Student: What is the target, and where does the binder sit?

Tutor: It is the tRNA (guanine-N(7)-)-methyltransferase of Myxococcus xanthus. The site spans helices, loops and a bit of strand, mixing aromatic side chains with many charged ones. A 65-residue minibinder lies against it with two helices.

Student: Here is the target: MSRPRLLPEPVGLKFVTQETPPDWDAEFGFSGPLELEIGSGAGGHALEYCRRHPEVRFVAFEWRKKYARDTQDRADKAGLRNLRVIESDARFIVPRIFAPDSLAAIHLQFPDPWWKRSHAKRAVIQPAFAELLYGKLAPGGLFDMRTDVQDRGVTMLAILESVGFKNPLGSGVFHPYDPEEVPSTRERRYLASGEPVYRARLLKPA

And the starting binder: SIPEEIAFILVPLSEIFKDMMNIVADAKDDSDDNKKLYYMLQEIHDGIYELYMEALKIEKRIEEQ

Predicted complex (target, then binder):
């Protein structure tokens, strides 16, 4: 019988054991806007976004090891130097690895697994985490979200606005489809099928 | 500080529960027993997060003194 693997060496622990946020210039080997993605999934958005924006230092969280490792491997094979995928729960890592006002943008793409859409208490965006993310985002920074669950989108907008994010289109208003945005793997499927996607782009005031 | 040391320990503890939740999810077994096991693990994981956030708040208050 093979020995079970009880304590893997997660990439996220590398960053948390330091007294201060990592030196992101040293980690990436260049400087530029620092951006966060929560829930990179199969990596479609993260890989294409990093390809289109080579100046951006992109840190993506995916807690499913297979998806996280596959995405990083694909980035490495493609020669992308600006993507780091962390296989951890962002709620435990993000508080310690980003300085206040240090993120240019935060991306939240389809945060619910399709089989768990109706379980509101498992939503990633809760007031305490929303306040934390607001603090990490630079003034004028962007919070970009997409969901396929309308009730979840309504709740997330309300929570994000309550902690200080501004919706340029008006309180509670979803953003229309923008074909210039990078779609995720799931979003491409929904665009093809005509199923609704609920979008918002919120700003931290300057 | 005590809250800082606790927060450091809670991170690897959360990873253990995350790994257990992923074992259950990766089996793709929708039986009631497996769903219950997953939700019980998730409830503990969420409790670890609540304690972690409280530890961070206490740490911040100490640093602001």
């Amino acid at each position: 019988m093979s020995r079970p693997r009880l304590l893997p060496e997660p990439v996220g622990l590398k960053f948390v054991t330091q007294e201060t946020p990592p030196d992101w210039d040293a980690e990436f080997g260049f400087s530029g806007p620092l951006e966060l993605e929560i829930g990179s999934g199969a990596g479609g958005h993260a890989l294409e976004y990093c390809r289109r924006h080579p100046e951006v230092r992109f840190v993506a969280f995916e807690w499913r090891k297979k998806y996280a490792r596959d995405t990083q491997d694909r980035a490495d094979k493609a020669g992308l130097r600006n993507l780091r995928v962390i296989e951890s729960d962002a709620r435990f890592i993000v508080p310690r690895i980003f300085a206040p006002d240090s993120l240019a943008a935060i991306h939240l793409q389809f945060p619910d697994p399709w089989w768990k859409r109706s379980h509101a208490k498992r939503a990633v965006i809760q007031p305490a985490f929303a306040e934390l993310l607001y603090g990490k985002l630079a003034p004028g920074g962007l919070f970009d979200m997409r969901t396929d669950v309308q009730d979840r989108g309504v709740t997330m907008l309300a929570i994000l606005e309550s902690v200080g994010f501004k919706n340029p289109l008006g309180s509670g208003v979803f953003h229309p489809y923008d074909p210039e945005e990078v779609p995720s793997t799931r979003e491409r499927r929904y665009l093809a099928s005509g199923e609704p996607v609920y979008r918002a782009r919120l700003l931290k005031p300057a | 500080s005590i809250p800082e040391e606790i927060a450091f320990i809670l991170v690897p503890l959360s990873e253990i529960f995350k790994d257990m939740m992923n074992i259950v999810a990766d089996a793709k077994d929708d039986s009631d027993d497996n769903k219950k096991l997953y939700y019980m693990l998730q409830e503990i994981h969420d409790g670890i997060y609540e304690l972690y956030m409280e530890a961070l708040k206490i740490e911040k208050r100490i640093e602001e003194q």

How are variants judged?

Tutor: Each is compared with the baseline, the best design so far. Every structure and binding effect we discuss is computed, not measured.

Student: How would the binder fare with A to R at position 7, V to W at position 11 and Y to E at position 39?

Tutor: Likely on par with the baseline, which stays. On the first helix, R7 and W11 both reach target E19, but R7 sits near the like charge of target R96. On the second, E39 loses the tyrosine's hydrogen bond to target H119. The pose shifts, and gains may offset losses.

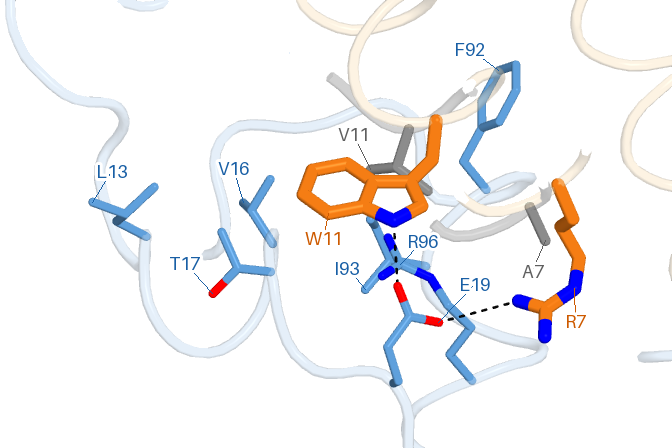
V to W at position 11 and A to R at position 7 near target V16, E19 and R96, with old side chains gray, new ones orange and target residues blue. Dashes in these pictures mark polar contacts in a single prediction; some don't hold up in repeat predictions, and the text doesn't count them.

Student: Could V to I at position 11 and Y to F at position 52 give a tighter hold?

Tutor: No, the predicted hold stays similar. I11 still touches target F92, trading V16 for R96. Lacking a hydroxyl, binder F52 cannot hydrogen bond to the backbone of target F92, but its ring still rests against F92 and P95.

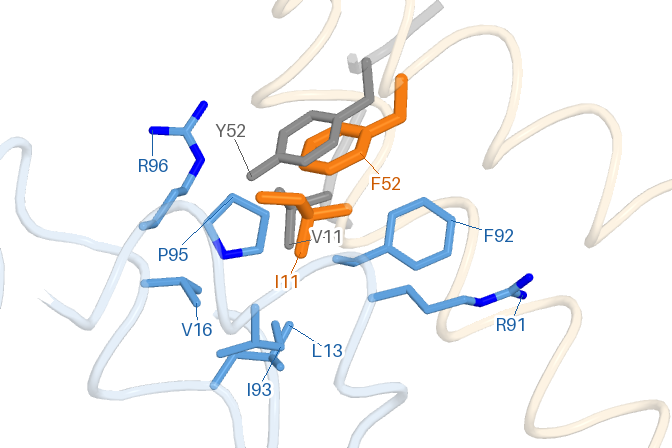
V to I at position 11 and Y to F at position 52, with target F92, P95 and R96.

Student: Do F to K at position 8 and V to R at position 11 push affinity up or down?

Tutor: Far down, by prediction. F8 lay against target T17, and V11 against target V16 and F92. A charge in that greasy patch may be costly, but the variant has no reliable pose to show it.

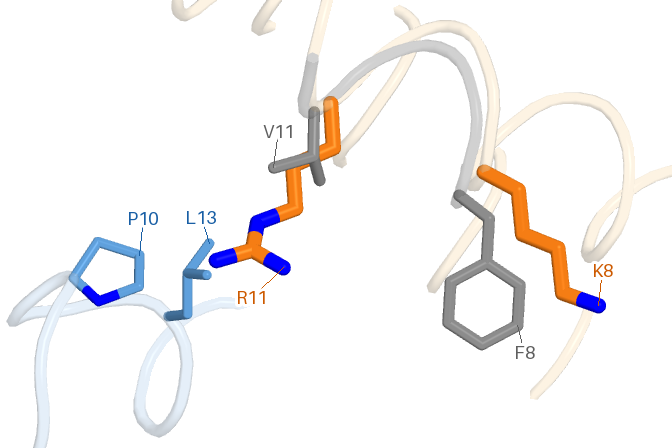
V to R at position 11 and F to K at position 8 near target P10 and L13, with the old binder laid onto the new pose.

Student: Do D to M at position 19 and D to Q at position 26 improve affinity?

Tutor: No, predicted affinity drops sharply. D19 had no steady partner, while D26 formed a salt bridge with target R64. Losing that charge pair is a plausible cause, though the binder's placement is uncertain and neither replacement is isolated.

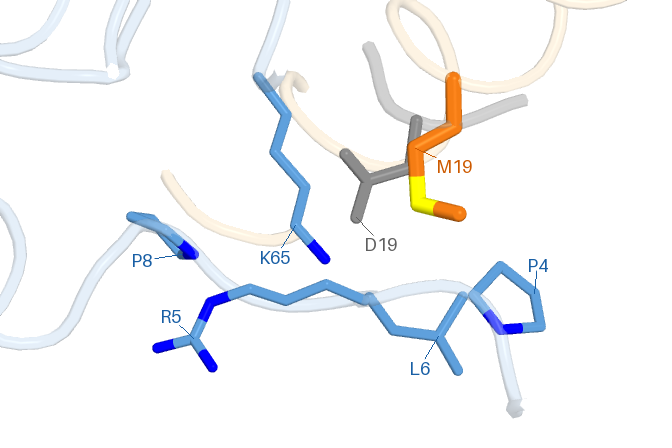
D to M at position 19, with target L6, P8 and K65.

Student: Assume D to E at position 46. Is binding predicted to drop?

Tutor: No, it is predicted to stay level. The longer acid keeps the salt bridge with target R91, and the starting design remains the baseline.

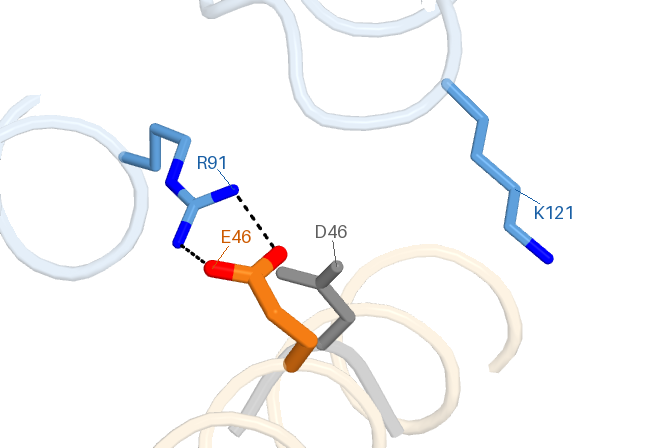
D to E at position 46, with target R91 and K121.

Student: How would S to F at position 14, M to W at position 21 and H to I at position 45 fare?

Tutor: Likely far worse. The original residues fitted against target W63 and F92, and binder H45 hydrogen bonded to target D89. Isoleucine cannot make that bond, and two larger rings may crowd the site, but no dependable pose confirms this.

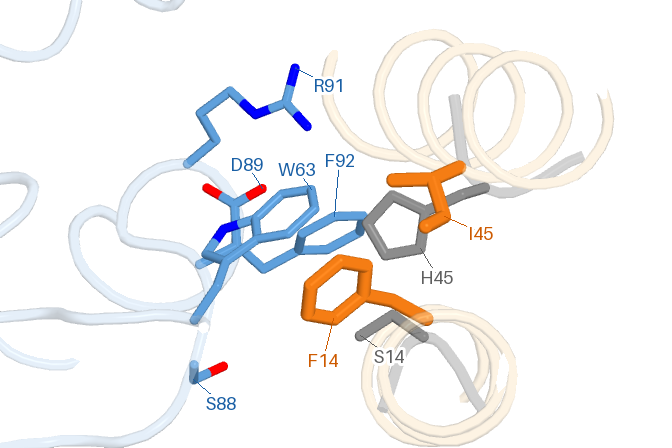
H to I at position 45 and S to F at position 14, with target W63, D89 and F92.

Student: Could H to Y at position 45 and Y to L at position 52 tighten the hold?

Tutor: No, the modelled hold is looser. Y45 preserves the contacts with target W63, D89 and F92. L52 loses both target P95 and the backbone hydrogen bond to F92, making it the likelier culprit, though this pair cannot settle that.

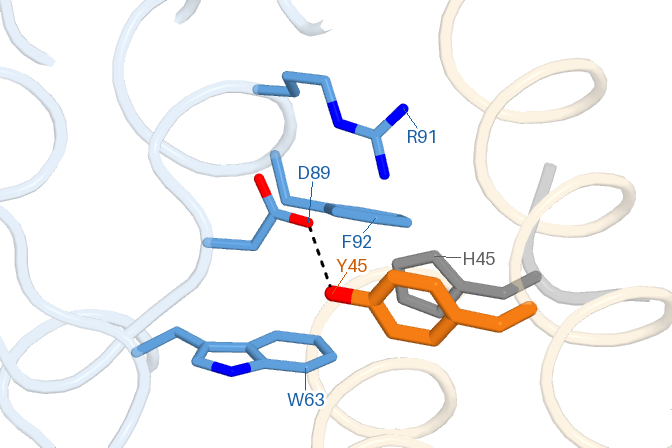
H to Y at position 45, with target W63, D89 and F92.

Student: Which way do Y to E at position 39 and D to E at position 46 move affinity?

Tutor: Up, by prediction, and both enter the baseline. E39 gives up target H119 without finding a steady partner, while E46 keeps the bridge to target R91. Extra negative charge may suit this basic region. Still, each replacement appeared earlier in a level variant, and the contacts don't clearly explain their joint gain.

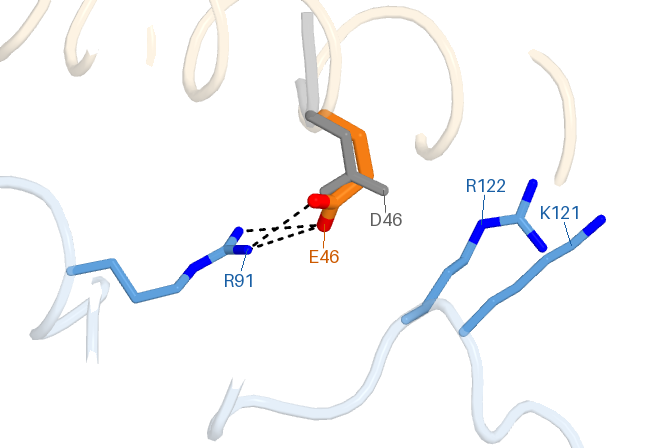
D to E at position 46, with target R91, K121 and R122.

Student: Does Y to L at position 52 alone improve affinity?

Tutor: No, computed affinity drops. Leucine still touches target F92 but again loses its backbone hydrogen bond and the contact with P95. Since a variant with phenylalanine here held level, the ring probably matters more than the hydroxyl.

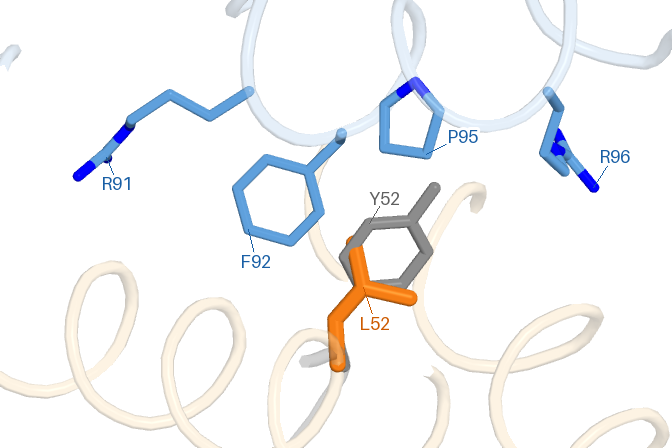
Y to L at position 52, with target F92, P95 and R96.

Student: Suppose we take M to L at position 53. Is binding expected to fall?

Tutor: No, it is expected to stay level. Either side chain packs against target A128, so methionine's flexibility seems unnecessary there.

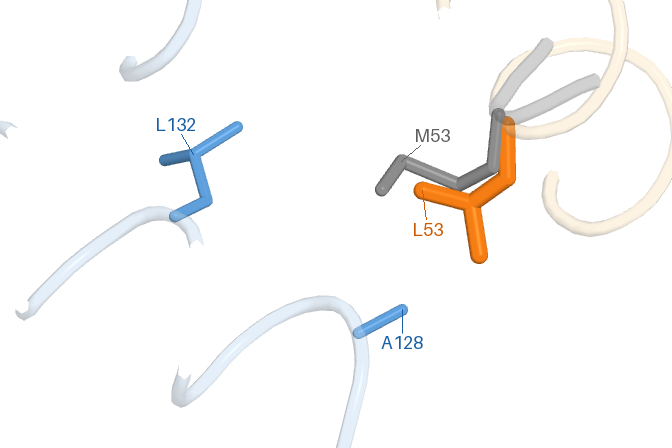
M to L at position 53, with target A128 and L132.

Student: Were the binder to carry F to I at position 8 and M to I at position 53, how would it fare?

Tutor: Likely on par with the baseline. Position 8 trades target T17 and Q18 for V16 and R96, and I53 still meets target A128. Both positions appear tolerant, but neither replacement is kept.

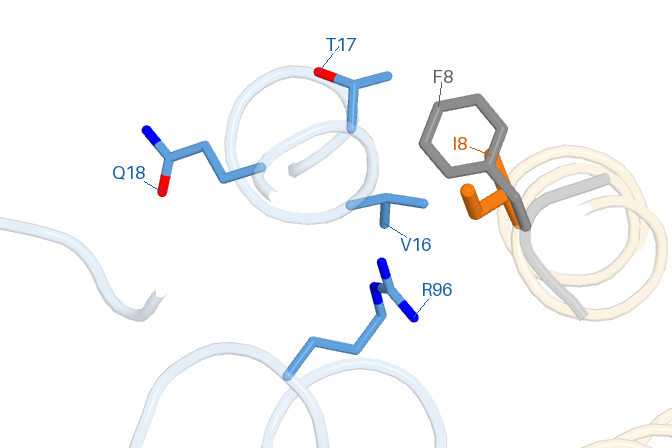
F to I at position 8, with target V16, T17, Q18 and R96.

Student: Could E to L at position 5, S to L at position 14 and I to R at position 48 strengthen the hold?

Tutor: No, the predicted hold is much looser. Position 5 had little contact to lose, and L14 still touches target F92. R48, however, loses isoleucine's packing against that ring, and the pose shifts. A charge probably suits this nonpolar spot poorly, though bulk at position 14 may contribute.

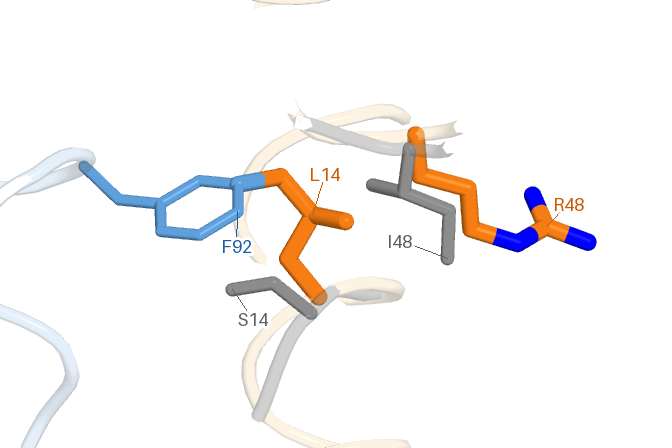
S to L at position 14 and I to R at position 48, with target F92.

Student: Does Y to M at position 38 send affinity up or down?

Tutor: Up, as computed, so M38 joins the baseline. Like tyrosine, it lies against target W115. Binder Q42 now packs there too, A25 meets target R64, and binder N22 bonds to the backbone of target K65, although some other contacts go. The slimmer, flexible side chain may let the helices settle against these residues.

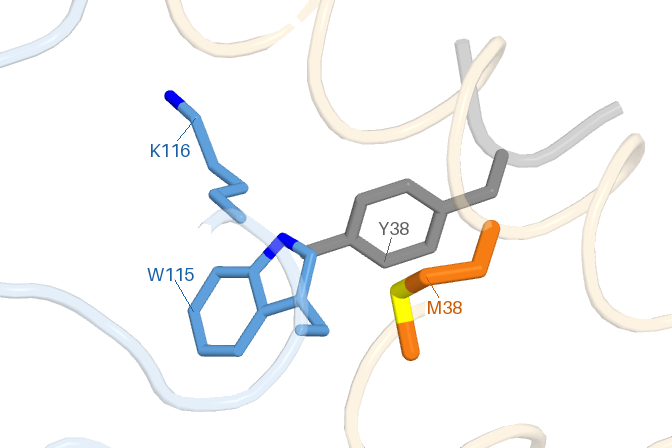
Y to M at position 38, with target W115 and K116.

Student: Is affinity improved by M to V at position 21, N to Y at position 22 and Y to F at position 49?

Tutor: No, predicted affinity falls steeply. The shorter V21 no longer reaches target W63. Y22 hydrogen bonds to that tryptophan but loses asparagine's bonds to the target backbone at W63 and K65, and binder D26 loses its bridge to target R64. F49 adds contact with target F129, so the damage probably lies on the first helix.

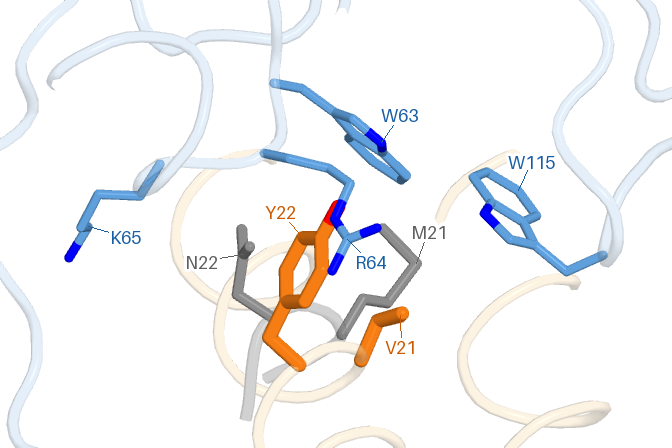
N to Y at position 22 and M to V at position 21, with target W63, R64 and K65.

Student: Assume P to L at position 12 and Y to W at position 49. Is binding predicted to weaken?

Tutor: No, it is predicted to stay level. P12 only grazed target V16, whereas L12 meets target L6. W49 keeps target R91 and F92 and adds F129. More contact need not mean a better design, and the baseline stands.

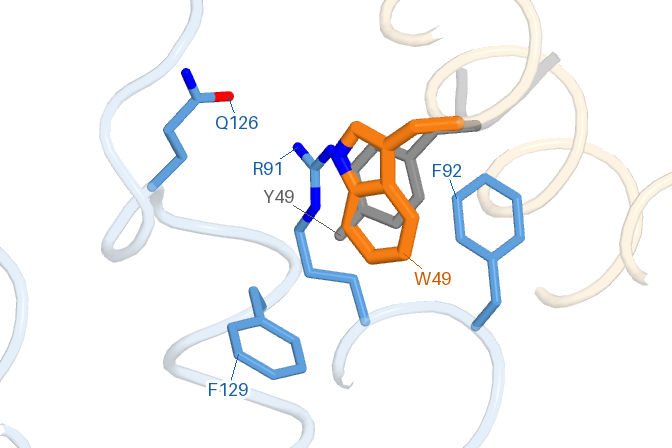
Y to W at position 49, with target R91, F92 and F129.

Student: How would the binder do with S to D at position 14, K to L at position 18 and Q to K at position 42?

Tutor: Likely far worse. Previously S14 touched target F92, K18 engaged target W63 and the E87 backbone, and Q42 bonded to target W115. An acid against an aromatic ring, or lysine near a basic loop, could be unfavorable, but without a trustworthy pose that is conjecture.

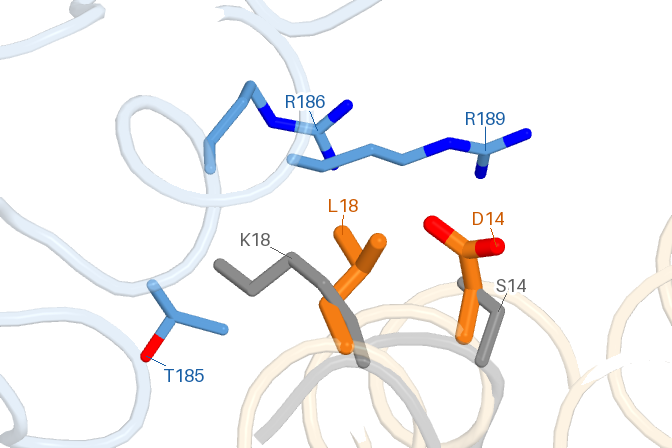
K to L at position 18 and S to D at position 14 near target T185, R186 and R189, with the old binder laid onto the new pose.

Student: Could F to K at position 8, K to L at position 18 and E to D at position 43 give a tighter hold?

Tutor: Yes, the predicted hold is tighter, and all three are kept. K8 adds a salt bridge to target E19, which phenylalanine only touched. L18 gives up the bond to the target's E87 backbone but packs against W63 and S88. D43 pairs with target K121 as well as R122. None earns sole credit, but K8 and L18 each appeared in a much poorer variant, which suggests their companions caused the trouble there.

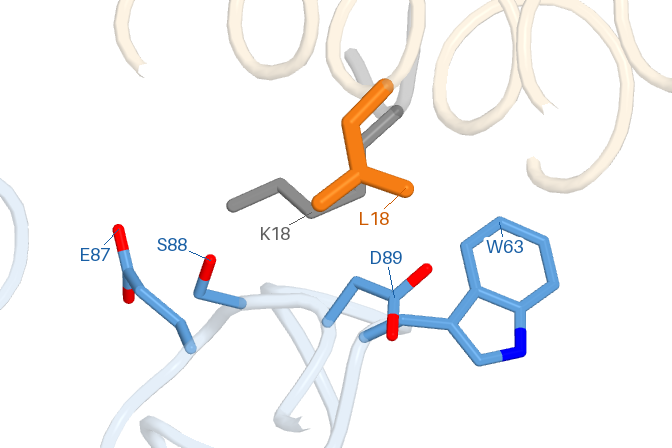
K to L at position 18, with target W63, E87 and S88.

Student: Which design is best overall?

Tutor: That one, predicted to bind far better than the start. It carries K8, L18, M38, E39, D43 and E46: SIPEEIAKILVPLSEIFLDMMNIVADAKDDSDDNKKLMEMLQDIHEGIYELYMEALKIEKRIEEQ

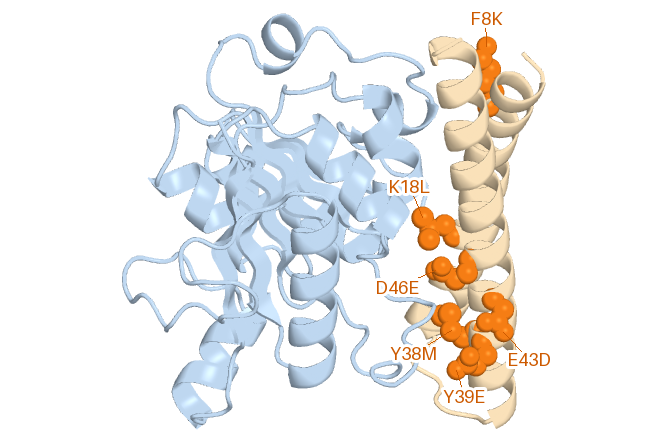
The final complex, with the target pale blue, the binder pale orange and side chains that differ from the start as orange spheres.

Student: What does this target want from a binder?

Tutor: The predictions favor close packing around target F92 and W63. F92 is met by the binder's small S14, nonpolar I48 and rings at positions 49 and 52, with the clearest evidence for the ring at 52. Binder H45 adds a hydrogen bond to target D89. Target W63 is covered by binder L18 and M21, while N22 bonds to its backbone. At binder position 38, methionine is favored over tyrosine.

Around that core, they favor complementary charges: binder D26, D43 and E46 facing target R64, K121 with R122, and R91 respectively, and binder K8 facing target E19. They argue against charges at binder positions 11, 14 and 48, bulk at 14, and disturbing 21, 22 or 26, though these cautions all come from combined replacements.